# Mutations in a minibinder modelled against symerythrin

A tyrosine projected from one helix of the target, symerythrin, amid a site in which hydrophobic patches were bordered by glutamates and arginines. A 94-residue minibinder lay across this site, mainly through its third and fourth helices and the loop between them. All structures and binding outcomes described here were computed, not measured.

Target sequence: MGLNYNQEDFMGLDRFFQDAVSHNNTDANAASSIEVEMYECDCMYPTFAEIARRSGQPEIGAMFDAIAKEEGMHAQLLTKLYSELEVKDSAETLEAKRLVSTIESQIDAVASDSRGLRRALETALEVETIESQKTYPAFAKLAAEQGNMEVATAFEAIVKSETKHANWVKRALENLLEVA

Starting binder sequence: MEKMDIDFSNEKSIEELIEAFNNANQDEREDLFEQFLDKMEEDIDEGKDPLDLLITFFKVYKVMEMGVNILRPSARELIRRFYRVFPRIFRALQ

Predicted complex (target, then binder):
Amino acid sequence: MGLNYNQEDFMGLDRFFQDAVSHNNTDANAASSIEVEMYECDCMYPTFAEIARRSGQPEIGAMFDAIAKEEGMHAQLLTKLYSELEVKDSAETLEAKRLVSTIESQIDAVASDSRGLRRALETALEVETIESQKTYPAFAKLAAEQGNMEVATAFEAIVKSETKHANWVKRALENLLEVA
Amino acid sequence: MEKMDIDFSNEKSIEELIEAFNNANQDEREDLFEQFLDKMEEDIDEGKDPLDLLITFFKVYKVMEMGVNILRPSARELIRRFYRVFPRIFRALQ
């Protein structure tokens, strides 16, 4: 497990952020989850929400906004368990926010394409299904096996939330296709 | 890691990329992430249809960002590269 320099270096804060020479593990999984959830909160789901609104589907837009908010809450939940991690206002987070601003001014062409909203819903359904059925359950299991029950519990809560999101998206997609 | 022939207009090619990524170790995952970014930049620079590619780029990036060890500086640099390159797709819509 690379214990020699991982254990000693991990105890320091700057070492925690710099290359903890490690394999995929619970700390790495949590850090990646925080960044992905912030990406979804700040970038992907706000984009899908705007596509939906401009496609004449404001209720689907509100659904994507609600999902985005909950992804931010997942990031906060994990961040509080890893108080040494600093996620706020990273370069990546700032760039994601700039992308959302660009999208709002540019999105009408995407929304007028009959494929845009459907593809956003299909993508959301696929990724939320994978996360709820495979990704976060595996992370929870690994955290529990490694004795980190607080992080395991957090991942299990996220599984329930992502399952709810997958069901919302599936229903929205079915409704969209049935009206057509 | 072998260089994959990535075709973002071909759903099977996307599935093969994601499957290869999910079966790879961290060094190989970073290599595949870099290959994704190279092809994305190439397609954007060649002016391929941004309406077809936007959602695909969001999906593939989400999978790859989730799967790399973000505590590694090399993985964070790949993430920064995504945010530097991806917004160029919106200039093609103007």

The tyrosine, target Y39, initially met binder F58, Y61 and F82. Each candidate was made from and compared with the parent sequence, the best design up to that point. All mutations were in the binder.

## N69Y + Y83N

N69Y + Y83N underperformed the parent sequence by a wide margin in silico. Loop residue N69 had only grazed target A28, whereas Y83 in helix 4 had rested against target E92, E95 and A96. The candidate could not be placed reliably on the target. Losing the broad aromatic face at position 83 was a plausible cause, although added bulk in the loop may have contributed.

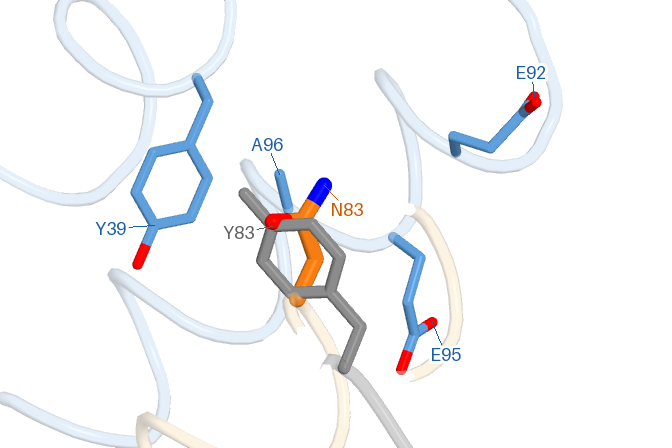
Y83N is shown with the old side chain in gray, the new one in orange, and target Y39, E92, E95 and A96 in blue. Dashes in these pictures mark polar contacts in a single prediction; the discussion ignores those that don't recur across predictions.

## P87I + L93M

P87I + L93M performed on a par with the parent sequence. In helix 4, I87 kept the proline's contact with target L99 and added E95 and A96. M93 reached target I107, where leucine had brushed Q106, A109 and V110, and binder R84 gained a salt bridge to target E92. These contacts brought no clear predicted benefit, and neither mutation was retained.

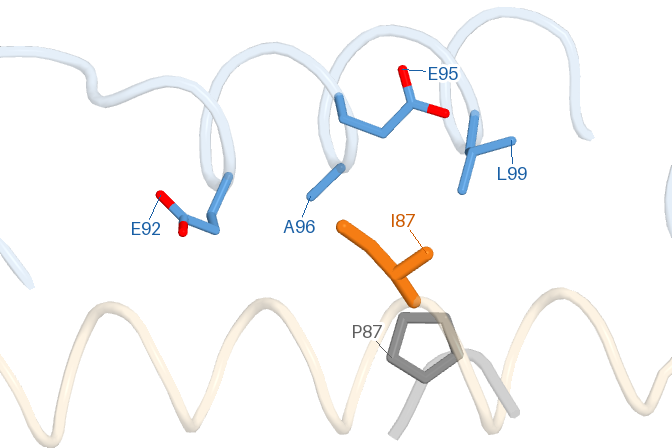
P87I is shown beside target E92, E95, A96 and L99.

## D49T + I70T

In silico, D49T + I70T underperformed severely. Both positions lay in loops, D49 at the fringe of target R115 and I70 against target A31, S32 and E35. No dependable binding orientation emerged for the candidate. Threonine, smaller and more polar than isoleucine, may have covered the patch around A31 poorly, but its effect was not isolated.

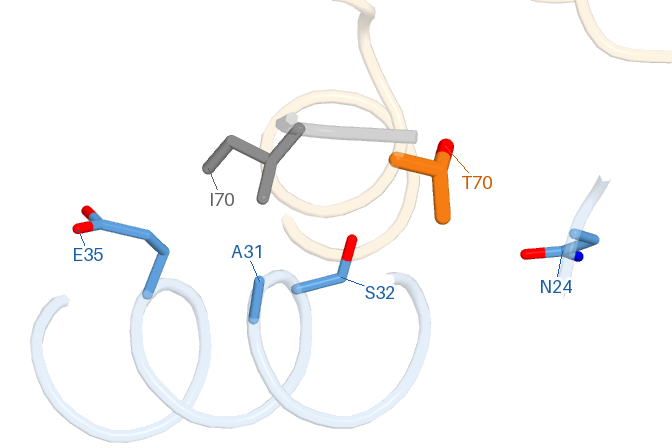
I70T is overlaid on the parent's pose near target N24, A31, S32 and E35.

## L51E + L93V

The L51E + L93V candidate also greatly underperformed in silico, and its placement was uncertain. L51 in helix 3 had made hydrophobic contact with target V110, while L93 had only skimmed that region. The glutamate was the likelier liability, since it would bring a negative charge to a nonpolar contact near target D113.

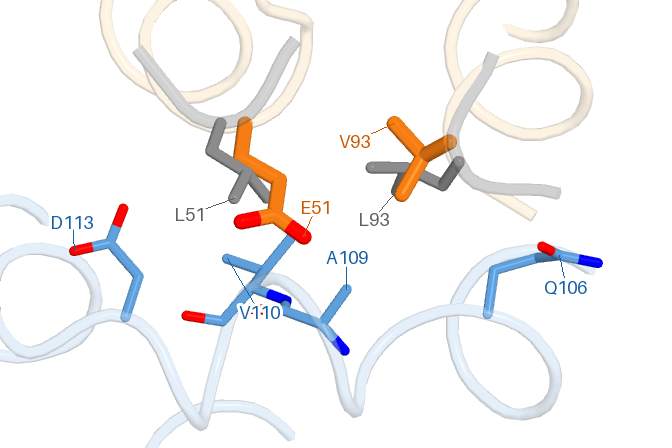
L51E + L93V is overlaid on the parent's pose with target Q106, A109, V110 and D113.

## L51R + L71M

L51R + L71M underperformed heavily in silico and gave no trustworthy model of the complex. In the parent, L51 had met target V110, and loop residue L71 had met target D27 and A28. Leucine to methionine is a conservative change, which suggested that position 51 tolerated a positive charge no better than a negative one.

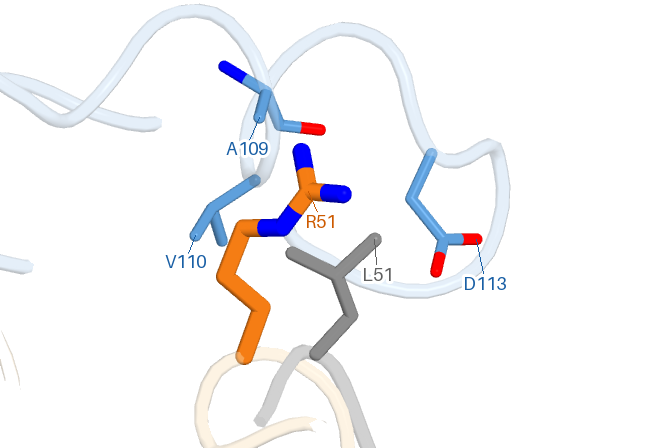
L51R is superimposed on the parent's pose beside target A109, V110 and D113.

## E65L + I70P

E65L + I70P outperformed the starting design by a wide margin in silico and became the parent sequence. In helix 3, L65 kept the glutamate's contacts with target E35 and V36 and added Y39. P70 met target A31, S32 and E35, as isoleucine had, and binder R84 formed a salt bridge with target E92. Leucine probably relieved repulsion from E35, and proline may have stiffened the loop, but neither could be credited alone.

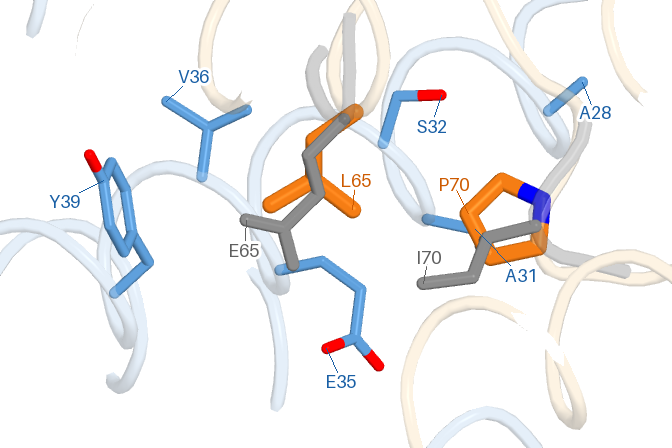
E65L + I70P is shown with target A28, A31, S32, E35, V36 and Y39.

## Q26M + P87I

Q26M + P87I left computed performance essentially unchanged and was not carried forward. M26 in helix 2 settled against target H23, which glutamine had scarcely reached, and I87 added target E95 to the proline's contacts with A96 and L99. Backbone hydrogen bonds from binder F58 to target Y39 and from binder V68 to target S32 disappeared, perhaps offsetting those gains.

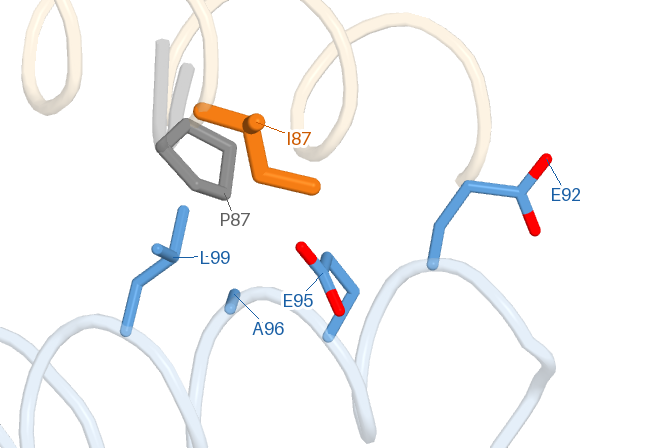
P87I appears alongside target E92, E95, A96 and L99.

## L54W + Y61W

With L54W + Y61W, the binder underperformed sharply in silico. The helix 3 tryptophans retained their predecessors' partners, target T47 and Y39 respectively. However, binder F58 lost its backbone hydrogen bond to target Y39 and its contact with C43, and binder K59 parted from target T123. The large rings may have kept the helix from seating closely.

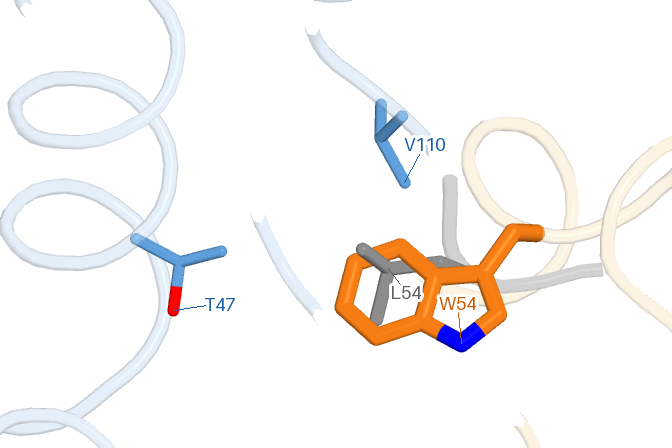
L54W is shown with target T47 and V110.

## I55R + R91Y

I55R + R91Y underperformed the parent sequence in silico. I55 in helix 3 had nestled against target G116, R119 and A120, whereas arginine made only glancing contact with T123. A long cation probably suited the surface beside R119 poorly. In helix 4, Y91 preserved contact with target L99 but forfeited the arginine's salt bridge to E95, another possible cost.

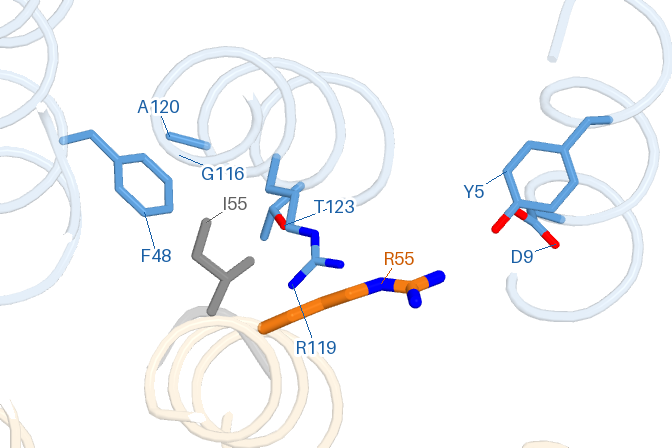
I55R is shown near target F48, G116, R119, A120 and T123.

## N69V + R76Y

N69V + R76Y strongly underperformed in silico. V69 lost a marginal contact with target A28. Position 76 in helix 4, previously without a stable partner, now touched target D14 and hydrogen-bonded to E35. The binder shifted, separating its M66 and V68 from target S32 and its P70 from A31. The new contacts apparently came at the expense of the loop's original fit.

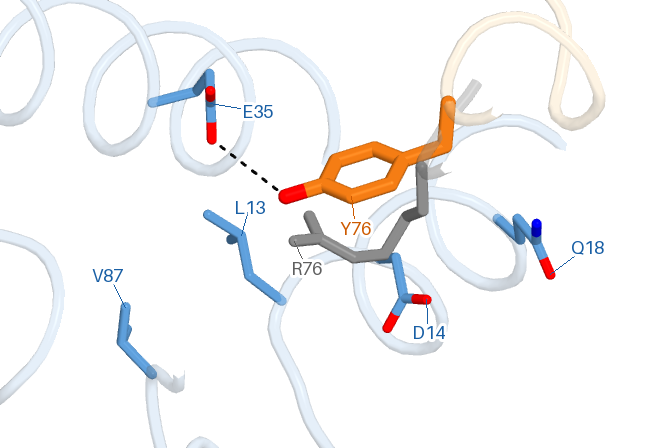
R76Y is shown with target L13, D14, Q18, E35 and V87.

## L51E + P70Y

The L51E + P70Y candidate underperformed by a large margin in silico. L51 had lain against target D113 and G116, but glutamate kept only a faint contact with G116, consistent with repulsion from D113. Y70 still met target A31 and E35 and gained a hydrogen bond to the latter, yet both it and binder M66 lost target S32. The ring may have been too bulky for this spot.

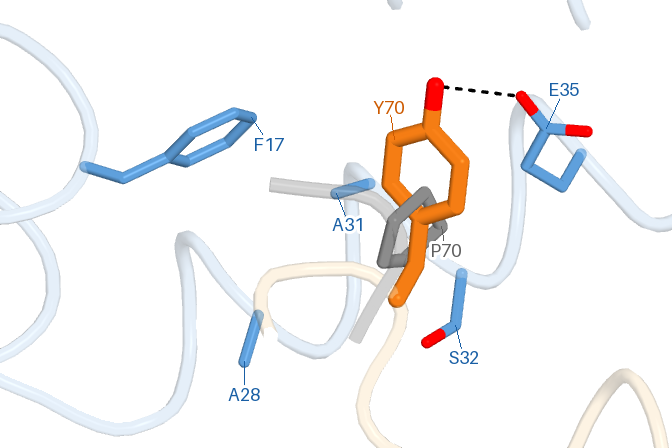
P70Y is shown beside target F17, A28, A31, S32 and E35.

## L51N + M66D

L51N + M66D underperformed severely in silico, leaving no reliable bound arrangement. M66 in helix 3 had occupied a largely hydrophobic pocket formed by target S32, V36, T135 and F139, where burying an aspartate would be expected to be costly. Asparagine also replaced the leucine that had met target D113 and G116, so either mutation could have been responsible.

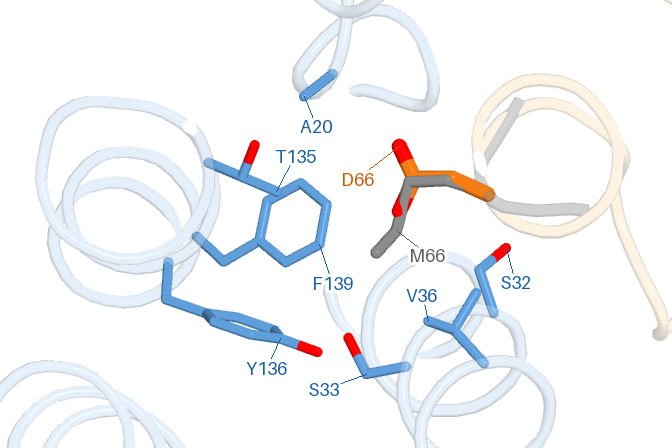
M66D is overlaid on the parent's pose among target A20, S32, S33, V36, T135, Y136 and F139.

## L65R + F82E

In silico, L65R + F82E greatly underperformed the parent sequence. R65 formed a salt bridge with target E35 and a hydrogen bond to its backbone, but gave up the leucine's contacts with V36 and Y39. In helix 4, E82 set a carboxylate against Y39 in place of an aromatic ring, and binder F58 lost its backbone hydrogen bond to that tyrosine. Charge pairing appeared to be a poor substitute for nonpolar contact here.

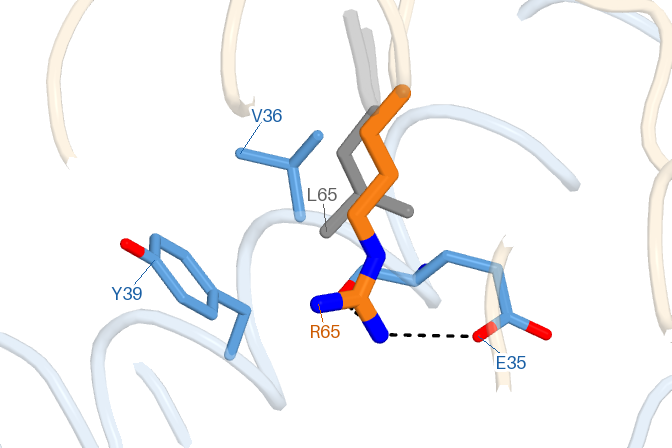
L65R is shown with target E35, V36 and Y39.

## F90L + L93A

F90L + L93A outperformed in silico and was adopted as the parent sequence. Near the end of helix 4, L90 traded the phenylalanine's contact with target V100 for light contacts with T47, I103, Q106 and I107. A93 stayed against target V110 and gained a backbone-to-backbone hydrogen bond with A109. Smaller side chains may have let the helix end approach more closely, outweighing the loss of the salt bridge between binder K62 and target E40.

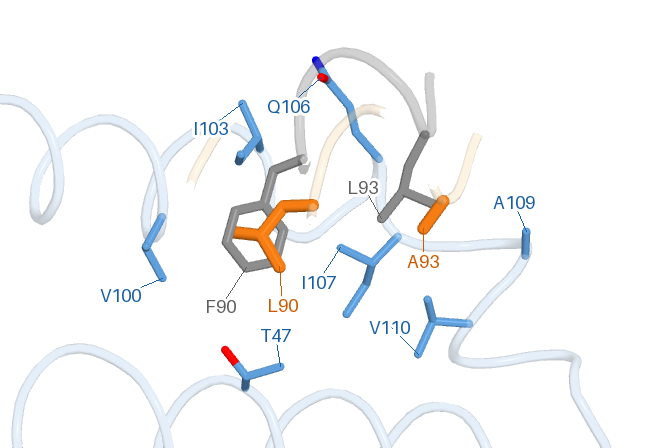
F90L + L93A is shown with target T47, V100, I103, Q106, I107, A109 and V110.

## Y61G + F82A

Y61G + F82A outperformed the parent sequence in silico, and both mutations were carried forward. Both rings had leaned on target Y39, whereas G61 hardly reached it and A82 had no persistent target contact. Elsewhere, binder L51 gained target V110 and R119, and binder L54 gained T47. The local contacts did not explain the improvement, although removing bulk may have allowed helix 3 to settle differently.

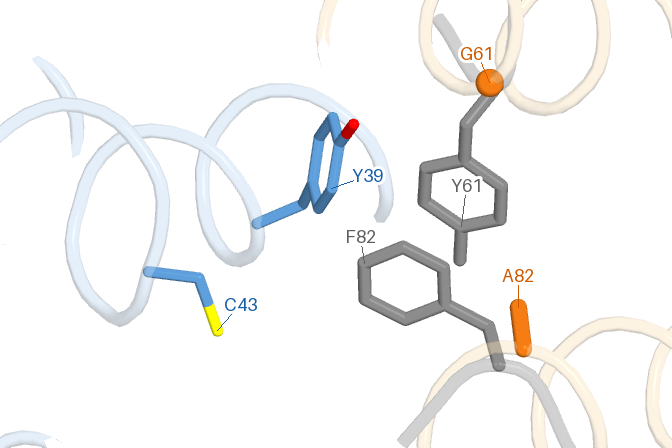
Y61G + F82A is shown beside target Y39 and C43.

## E19P + F58Y

E19P + F58Y underperformed in silico. P19 lost the glutamate's contact with target F16 and may have distorted helix 1. In helix 3, Y58 hydrogen-bonded to target E40 and Y45 and kept M44 and F48, but exchanged Y39, C43 and T47 for T123 and V127. Satisfying the hydroxyl may have drawn the ring from a better position, though the mutations were not separated.

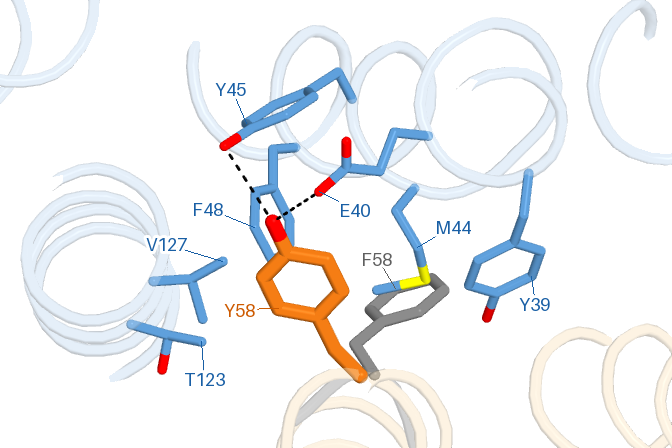
F58Y is shown among target Y39, E40, M44, Y45, F48, T123 and V127.

## E65L + I70P + F90L + L93A + Y61G + F82A

The highest-ranked design carried these six mutations. It far outperformed the start in silico, and its interface was predicted with confidence.

Final binder sequence: MEKMDIDFSNEKSIEELIEAFNNANQDEREDLFEQFLDKMEEDIDEGKDPLDLLITFFKVGKVMLMGVNPLRPSARELIRRAYRVFPRILRAAQ

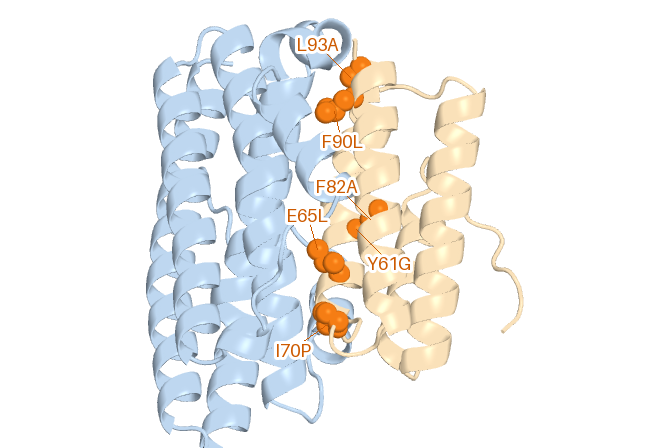
The whole final complex is shown with the target in pale blue, the binder in pale orange and the side chains that differ from the start as orange spheres.

## What the predictions favored

The predictions favored a nonpolar face on binder helix 3: L51 by target V110 and G116, I55 by F48 and R119, F58 among Y39, C43, M44, T47 and F48, L65 by V36 and Y39, and M66 in the pocket around V36 and F139. Compact proline suited loop position 70. Along helix 4, aromatic Y83 and F86 covered the area around target A96. Complementary charges lined the edges, pairing binder D52 with target R115 and R119, and binder K59, K62 and R84 with target E126, E131 and E92, respectively.

Smaller residues were favored at binder positions 61 and 82 together, and at 90 and 93 together. Because mutations came in pairs, preferences at single positions remained inferences. The predictions argued against polar or charged residues at 51, 55, 65 and 66, removal of the ring at 83, and added aromatic bulk at 54, 61, 70 or 76. They also disfavored hydrogen bonds and salt bridges gained by displacing well-seated nonpolar side chains.